User: A phenylalanine sits amid methionines and valines at this site on an SCP2 domain-containing protein from saccharomyceta. How does the minibinder meet it?

Target: MPLADNDFPASKIFDVIDQGLKADPALVKKTIKSTNALVVFKLVNASKKTEAWHLDLKKTGAVGKGDKEGADITLTLSDENFANLVSGKANAQKLFMSGKLKVKGNVMKAASIENVLKAAKAKL

Starting binder: MSIVEVMIEFFEENYAKDILEKYLKMSEKEQENLYKRFRREMKRELKKNGFKKNFTEIEFRGIFFALTAYVKDGKDYDFGPLEKED

Predicted complex (target, then binder):
């Protein structure tokens, strides 16, 4: 079952991350070492629906749909701004300062997570 | 003082006003130059205060984000493992 949700077009990146990590155990180890965080993304779409995805870059490299208890960092933003973040049209710092990105937890991980998204996008 | 307390004090004194008043009005080049100045000056400040930890580039970008968040929103953010270091 793909992780992408048609109501959240930018969520396609989660399938790319998942497939990339499953195909490359060395990449999982490297990414866990550099990020060391259980991450939740909460996306809000144009219809004001909210969905969550989780990314375990702390122990397993697993990617899944849904919220996850014990997340080190939760990033909340619109699907559109998530697309802009992934594509490089926006960055986390600007989105946060303009109130378009909400962050809960260990905010120091935001830059590492942004790099993971950009690396996944480069494979599209 | 803890490493986080040193970082916060230095950032509030030297960067908070520019972050709150100017950051979003800066060009991307100006924002990058501000970050690079911050990185250089924070390295110096931490060494001056006796801290020997070497941060990677990505860790400094994370620190910059976290200090920005602290200045903008206050105490509701944590610095993770760094809050446990002295």
């Amino acid at each position: 079952m793909p992780l992408a949700d048609n109501d959240f077009p930018a969520s396609k990146i989660f399938d790319v991350i998942d497939q990339g990590l499953k195909a490359d155990p060395a990449l999982v180890k490297k990414t866990i070492k550099s990020t060391n965080a259980l991450v939740v993304f909460k996306l809000v779409n144009a219809s004001k629906k909210t969905e969550a995805w989780h990314l375990d870059l702390k122990k397993t490299g697993a990617v899944g749909k849904g919220d996850k208890e014990g997340a080190d960092i939760t990033l909340t933003l619109s699907d559109e701004n998530f697309a802009n973040l992934v594509s490089g049209k926006a960055n986390a710092q600007k989105l946060f300062m303009s109130g378009k990105l909400k962050v809960k937890g260990n905010v120091m991980k935001a830059a590492s997570i942004e790099n993971v998204l950009k690396a996944a996008k480069a494979k599209l | 003082m803890s490493i986080v307390e040193v970082m916060i004090e230095f950032f509030e004194e030297n960067y908070a006003k520019d972050i709150l008043e100017k950051y979003l009005k800066m060009s991307e080049k100006e924002q990058e130059n501000l970050y690079k100045r911050f990185r250089r000056e924070m390295k110096r400040e931490l060494k001056k205060n006796g801290f020997k930890k070497n941060f990677t580039e990505i860790e400094f970008r994370g620190i910059f984000f976290a200090l920005t968040a602290y200045v903008k929103d206050g105490k509701d953010y944590d610095f993770g493992p760094l809050e446990k270091e002295d």

Expert: That is target Phe96, surrounded by binder Phe65, Ala69 and Lys72 of helix 3 and Tyr77 of the following loop. All structures and binding effects here are computed, not measured. Each step mutates the parent sequence, meaning the best binder so far.

User: What do Thr68Ser, Asp78Gly and Phe79Leu do to the strength of the complex?

Expert: They are predicted to strengthen it, and all enter the parent sequence. In helix 3, Ser68 keeps the hydrogen bond to target Gln93 but gives up packing against it and target Met97. Gly78 and Leu79 only graze the target, while Tyr77 gains a backbone-to-backbone hydrogen bond with target Val107. Glycine may let the loop settle, though no mutation is isolated.

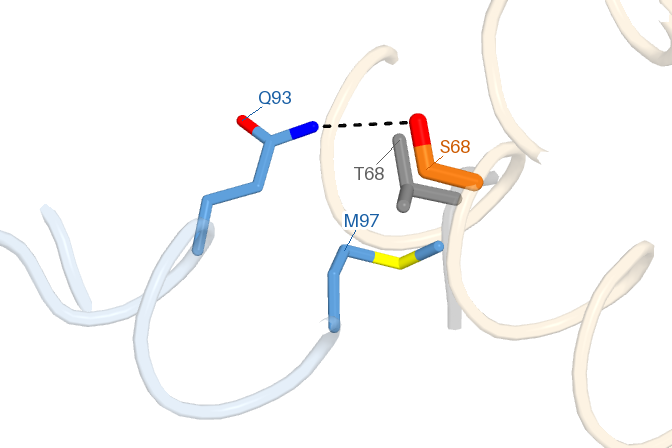
Thr68Ser by target Gln93 and Met97, with the old side chain gray, the new one orange and target residues blue. Each close-up shows one of several predicted models, with close polar atoms joined by dashes; some don't hold up in repeat predictions, and the text doesn't count them.

User: Rate Leu24Arg, Ser68Pro and Lys72Ala: do they help, hurt or change nothing?

Expert: They hurt predicted binding badly. Leu24 in helix 1 and Lys72 normally flank target Met97, and the variant cannot be placed reliably. Lost packing and a proline inside helix 3 are both plausible causes.

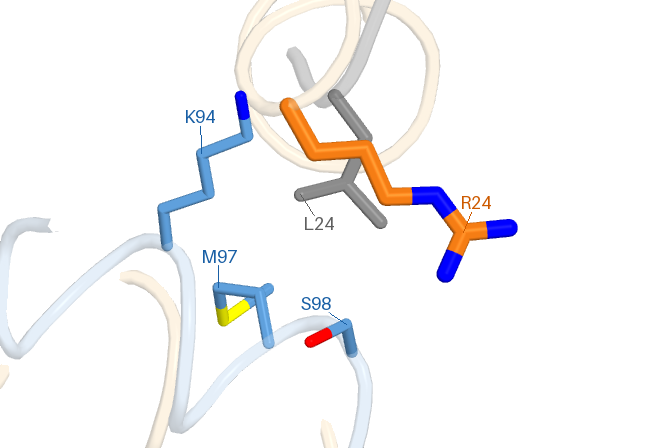
Leu24Arg beside target Lys94, Met97 and Ser98.

User: Is the variant with Ala69Gln, Lys72Trp and Asp73Trp an improvement?

Expert: No, a large predicted regression, with no dependable binding geometry. In the parent sequence, Ala69 and Lys72 lie against target Phe96, with Asp73 at its edge. Enlarging all three may crowd that ring.

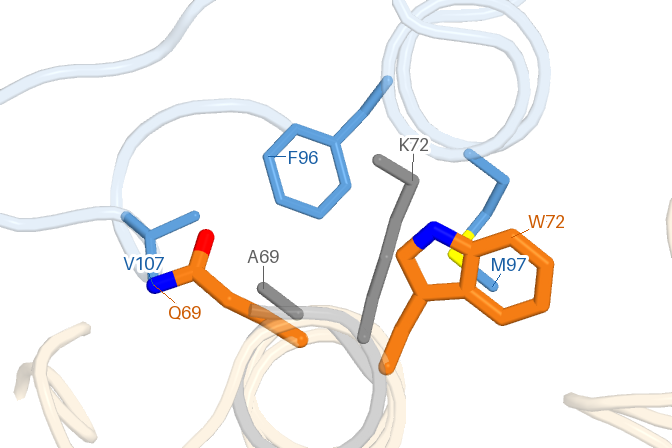
Lys72Trp and Ala69Gln near target Phe96, Met97 and Val107.

User: Tell me whether Leu24Val, Lys72Arg and Asp73Asn leave binding better or worse.

Expert: Far worse, as modelled. Yet Val24 still meets target Met97 and Ser98, and its backbone hydrogen-bonds to target Lys94. Arg72 keeps lysine's packing and bonds to the backbone of target Phe96, while position 73 stays marginal. The contacts don't explain this loss.

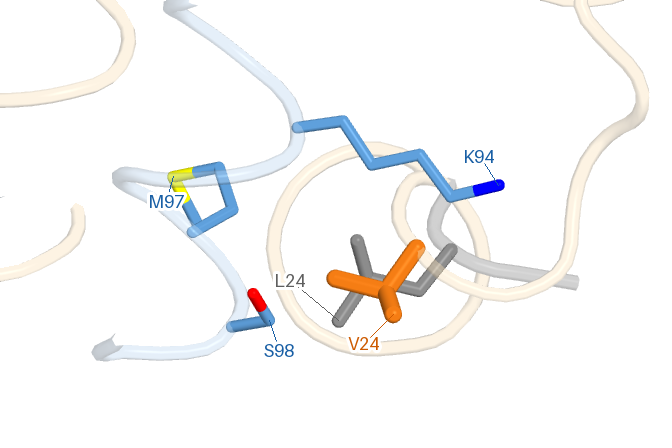
Leu24Val with target Lys94, Met97 and Ser98.

User: How do Tyr23Arg, Leu24Asn and Glu59Gly affect the complex?

Expert: They weaken it greatly in the prediction, leaving no trustworthy arrangement. Tyr23 and Leu24 ordinarily cover target Gln93, Met97 and Ser98, which more polar replacements may do poorly. Glu59 hardly reaches the target, but glycine there could loosen helix 3.

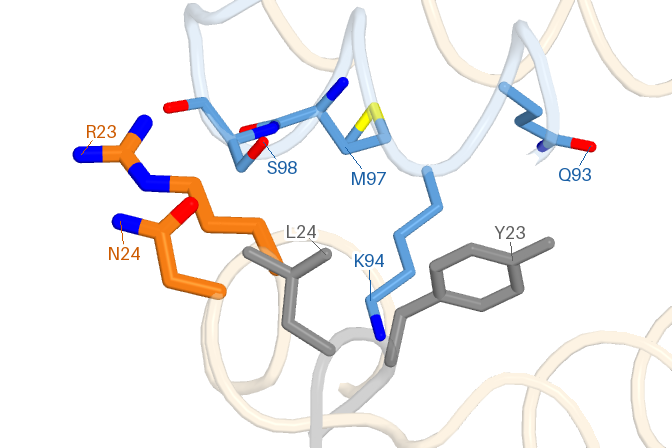
Leu24Asn and Tyr23Arg near target Gln93, Lys94, Met97 and Ser98.

User: Do Ala66Val, Ser68Leu and Gly78Tyr help or hurt?

Expert: They are expected to hurt severely. Val66 packs more fully against target Val107 and Met108, but Leu68 loses the hydrogen bond to target Gln93, and Tyr78 finds no lasting partner. Binder Tyr77 also trades its backbone bond with target Val107 for a bond to target Val103. Added bulk may disturb the fit of helix and loop.

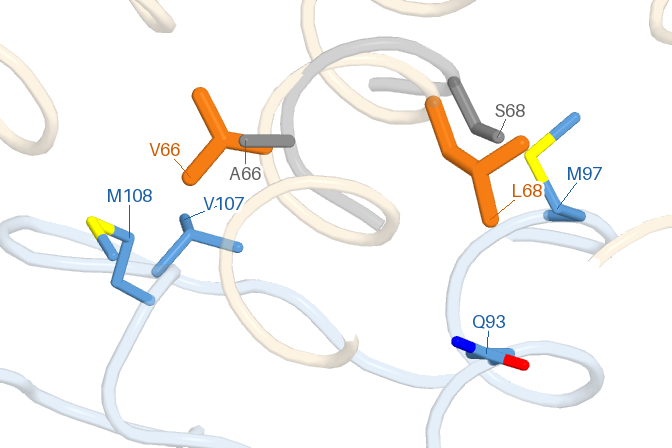
Ser68Leu and Ala66Val with target Gln93, Met97, Val107 and Met108.

User: Do Glu59Asp, Phe64Ala and Phe65Leu improve binding?

Expert: No, computed binding falls. Leu65 retains target Gln93, Phe96 and Val107 but misses target Ala92 and Ala110, which the ring reaches. Ala64 nearly lets go of target Gln93, and Asp59 remains peripheral. The smaller side chains probably leave this surface underfilled.

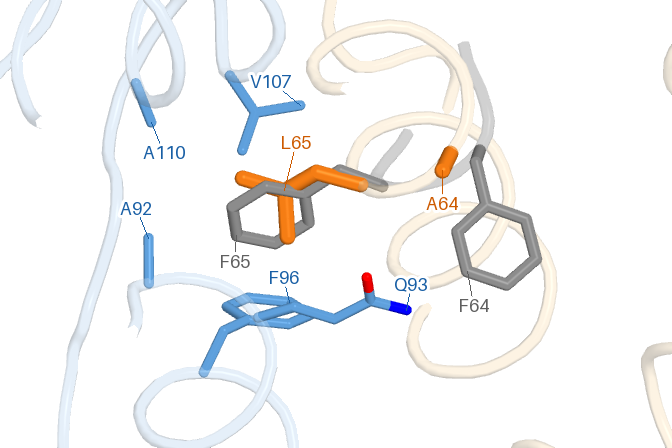
Phe65Leu and Phe64Ala among target Ala92, Gln93, Phe96, Val107 and Ala110.

User: Is binding better or worse with Leu24Asp, Lys72Phe and Gly78Ser?

Expert: Much worse, by prediction, and the binder's placement is uncertain. Aspartate puts a charge where leucine covers target Met97, which is likely costly. A rigid ring at 72 beside target Phe96, or a less flexible loop, could also contribute.

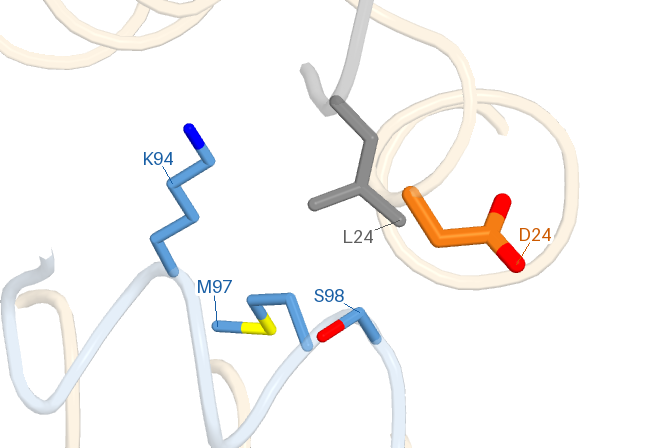
Leu24Asp near target Lys94, Met97 and Ser98.

User: What happens to the complex with Leu24Asn, Phe65Arg and Tyr77Gln?

Expert: It is predicted to weaken sharply, with no credible docking. The rings of Phe65 and Tyr77 both cover target Phe96 and Val107, and Leu24 covers target Met97. Polar replacements presumably strip away much of this hydrophobic contact.

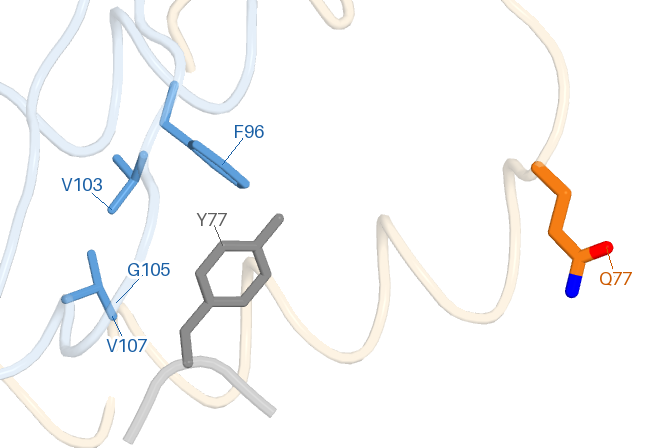
Tyr77Gln, overlaid on the parent sequence's pose, with target Phe96, Val103, Gly105 and Val107.

User: How would you rate Phe65His, Ser68Asn and Asp73Phe?

Expert: They hurt modelled binding greatly, and no clear bound structure emerges. Histidine is smaller and more polar than phenylalanine, so it may suit target Phe96 and Val107 poorly. Asn68 might not reproduce serine's bond to target Gln93, and Phe73 adds bulk at the rim.

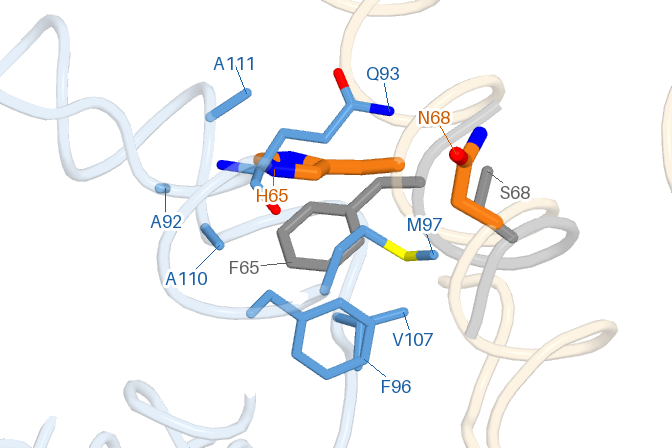
Phe65His and Ser68Asn amid target Gln93, Phe96, Met97, Val107 and Ala110.

User: Are Ile19Gln, Tyr23Phe and Phe65Tyr an improvement?

Expert: No, a steep predicted regression. Tyr65 hydrogen-bonds to target Glu114 but leaves target Phe96 and Val107, as though its hydroxyl draws the ring away. Binder Tyr77 loses target Phe96 too. In helix 1, Phe23 still meets target Gln93, while Gln19 drops isoleucine's contact with target Met97.

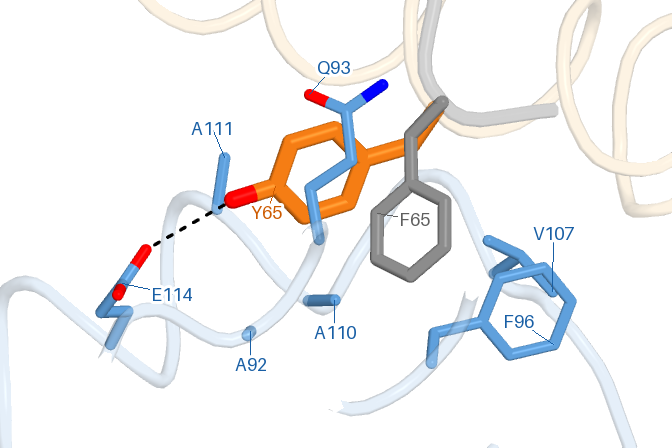
Phe65Tyr with target Gln93, Phe96, Val107, Ala110, Ala111 and Glu114.

User: Do Phe65Gln, Ser68Tyr and Tyr77His make it bind better or worse?

Expert: Far worse, as computed. Of the ring's partners, Gln65 keeps only target Gln93. His77 holds the backbone bond to target Val107 but loses target Phe96 and Val103. Tyr68 swaps serine's hydrogen bond for contact with target Phe96 and Met97, apparently too little compensation.

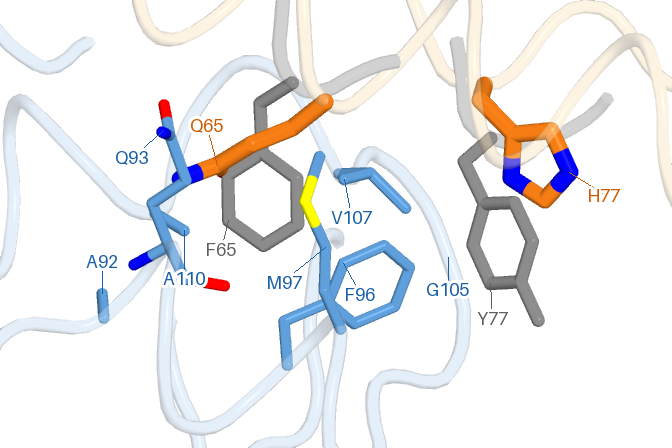
Phe65Gln and Tyr77His near target Gln93, Phe96, Gly105 and Val107.

User: What do Gly62Ser, Ala66Ile and Ala69Arg do to binding strength?

Expert: They cut predicted strength drastically, and where the binder sits becomes unclear. The original small residues of helix 3 face target Phe96, Val107 and Met108, so larger ones may hold the helix off the surface.

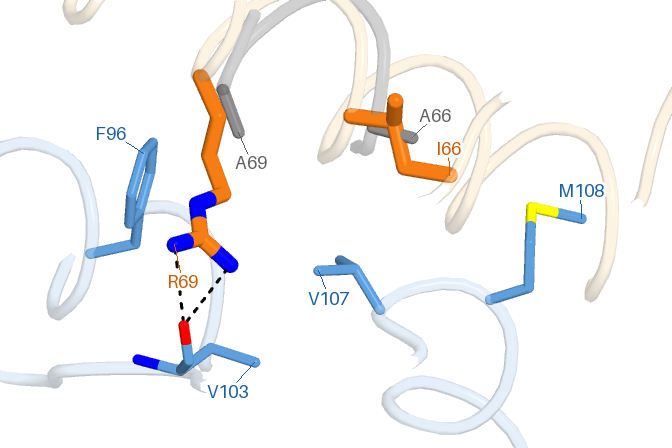
Ala69Arg and Ala66Ile by target Phe96, Val103, Val107 and Met108.

User: Are Lys53Arg, Phe64Gln and Glu83Asp helpful, harmful or neutral?

Expert: Very harmful, in the prediction. Gln64 only skims target Gln93, and helix 1 and Tyr77 shed some packing, although binder Arg61 gains a salt bridge to target Glu114. Positions 53 and 83 have no stable target contact before or after, making the lost ring the likeliest cause.

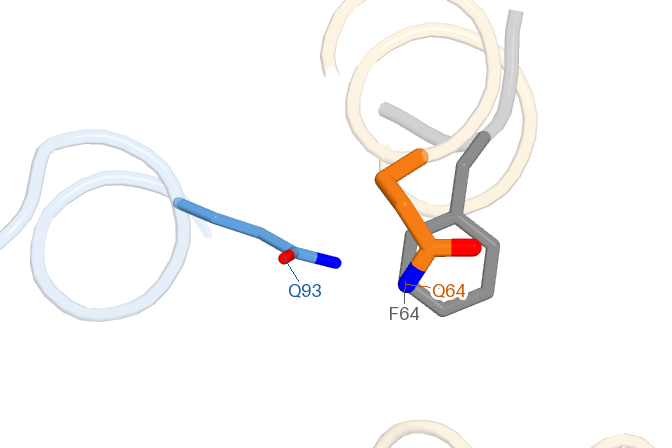
Phe64Gln beside target Gln93.

User: Do Gln31Leu, Ile63Leu and Ser68Thr improve on the parent sequence?

Expert: No, expected binding is about equal, so they are not kept. Leu31 remains at the fringe of target Lys94, Leu63 eases away from target Met108, and Thr68 preserves the bond to target Gln93. Either small hydroxyl side chain seems acceptable at 68.

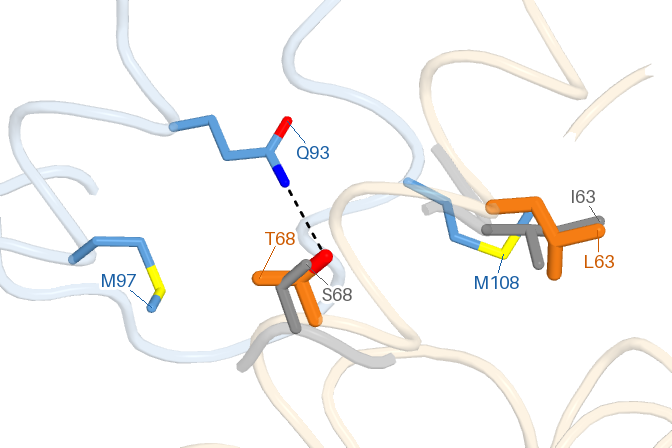
Ser68Thr and Ile63Leu with target Gln93, Met97 and Met108.

User: Tell me whether Gln31Asp, Ile58Leu and Pro81Glu leave binding better or worse.

Expert: Better, by prediction, and this becomes the parent sequence. In helix 2, Asp31 turns a glancing contact into a salt bridge with target Lys94, which also bonds to the backbones of binder Tyr23 and Met26. Leu58 in helix 3 settles against target Ala111 and Ser112, while Glu81 brushes target Asn106 and Met108. Securing the lysine is a plausible reason, though the mutations come together.

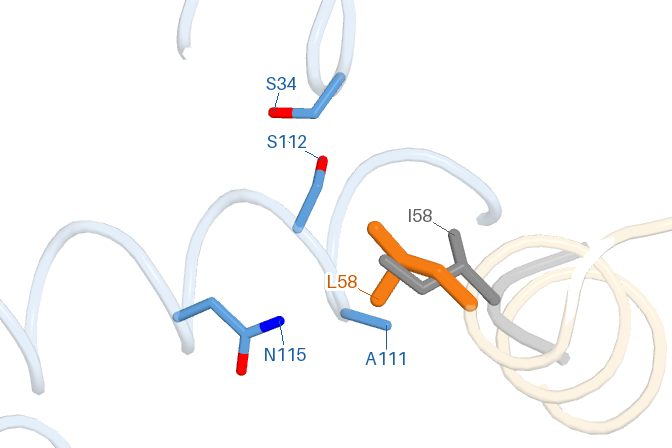
Ile58Leu near target Ser34, Ala111, Ser112 and Asn115.

User: What do Asp31Glu, Asn54Lys and Leu58Ile do to the complex?

Expert: Nothing notable to its predicted strength, so the parent sequence stays. Glu31 keeps the salt bridge and adds a hydrogen bond to target Asn91, Ile58 packs as leucine does, and loop position 54 stays out of contact. This suggests that charge at 31 matters more than exact shape at 58.

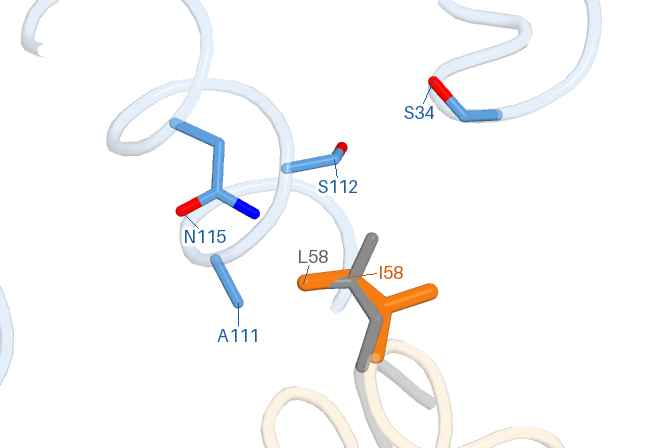
Leu58Ile with target Ser34, Ala111, Ser112 and Asn115.

User: Rate Val4Ser, Glu28Asp and Glu57Asp.

Expert: Neutral, as modelled, and not carried forward. These positions in helices 1, 2 and 3 make no persistent target contact in either design, which probably explains the tolerance.

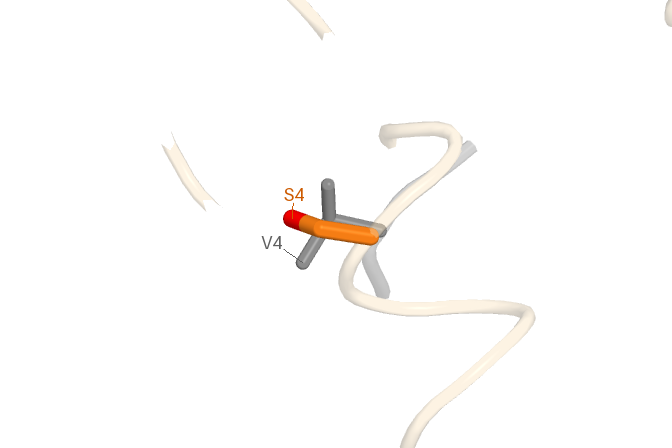
Val4Ser, with no target residue near enough to draw.

User: Does the variant with Met26Tyr, Leu58Ile and Asp73Ala bind better?

Expert: No, predicted binding drops steeply, with no reliable complex to inspect. Ile58 is tolerated elsewhere, so suspicion falls on the others. Tyr26 may distort the loop whose backbone bonds to target Lys94, or Asp73 may matter more than its faint contact with target Phe96 suggests.

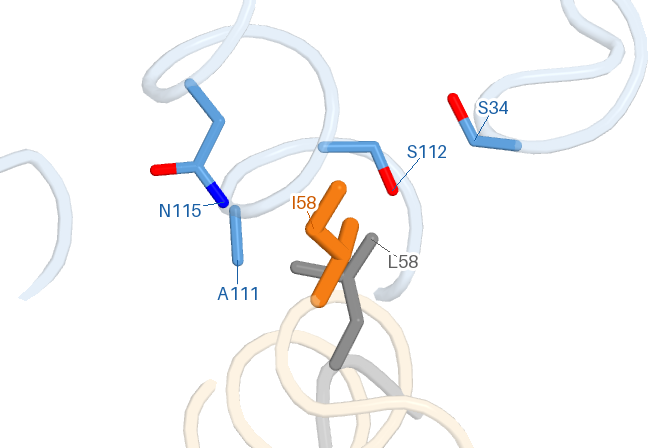
Leu58Ile beside target Ser34, Ala111, Ser112 and Asn115.

User: Which design is best overall?

Expert: The one carrying Gln31Asp, Ile58Leu, Thr68Ser, Asp78Gly, Phe79Leu and Pro81Glu. It is predicted to bind far better than the start, with a confidently modelled interface.

Its sequence: MSIVEVMIEFFEENYAKDILEKYLKMSEKEDENLYKRFRREMKRELKKNGFKKNFTELEFRGIFFALSAYVKDGKDYGLGELEKED

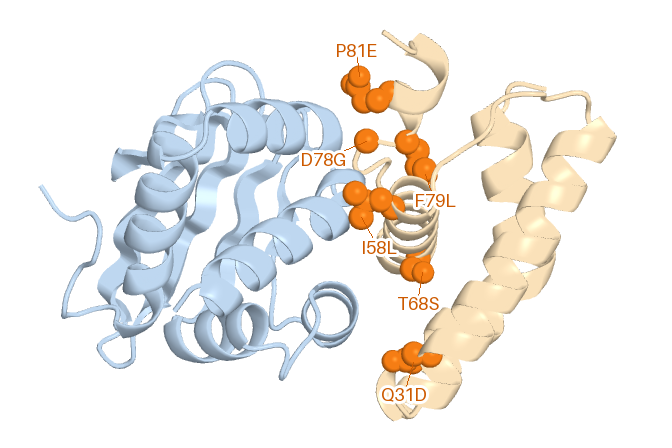
The whole final complex, with the target pale blue, the binder pale orange and side chains that differ from the start as orange spheres.

User: What does this target want from a binder?

Expert: The predictions favor aromatic cover for target Phe96 and Val107, supplied by binder Phe65 and Tyr77, with a flexible Gly78 next to the loop's backbone hydrogen bond. Target Gln93 suits rings at binder 23 and 64 plus serine or threonine at 68. Binder Leu24 and Lys72 cover target Met97, leucine or isoleucine at 58 meets target Ala111, and an acidic residue at 31 pairs with target Lys94.

They disfavor bulk at binder 66, 68 and 69, polar residues at 24, and replacing the rings at 64, 65 or 77. Every variant altering Lys72 or Asp73 also fares poorly. Because the mutations come in groups, each preference is an inference, but together they favor keeping the aromatic center and its small neighbors intact and matching charge at the edge.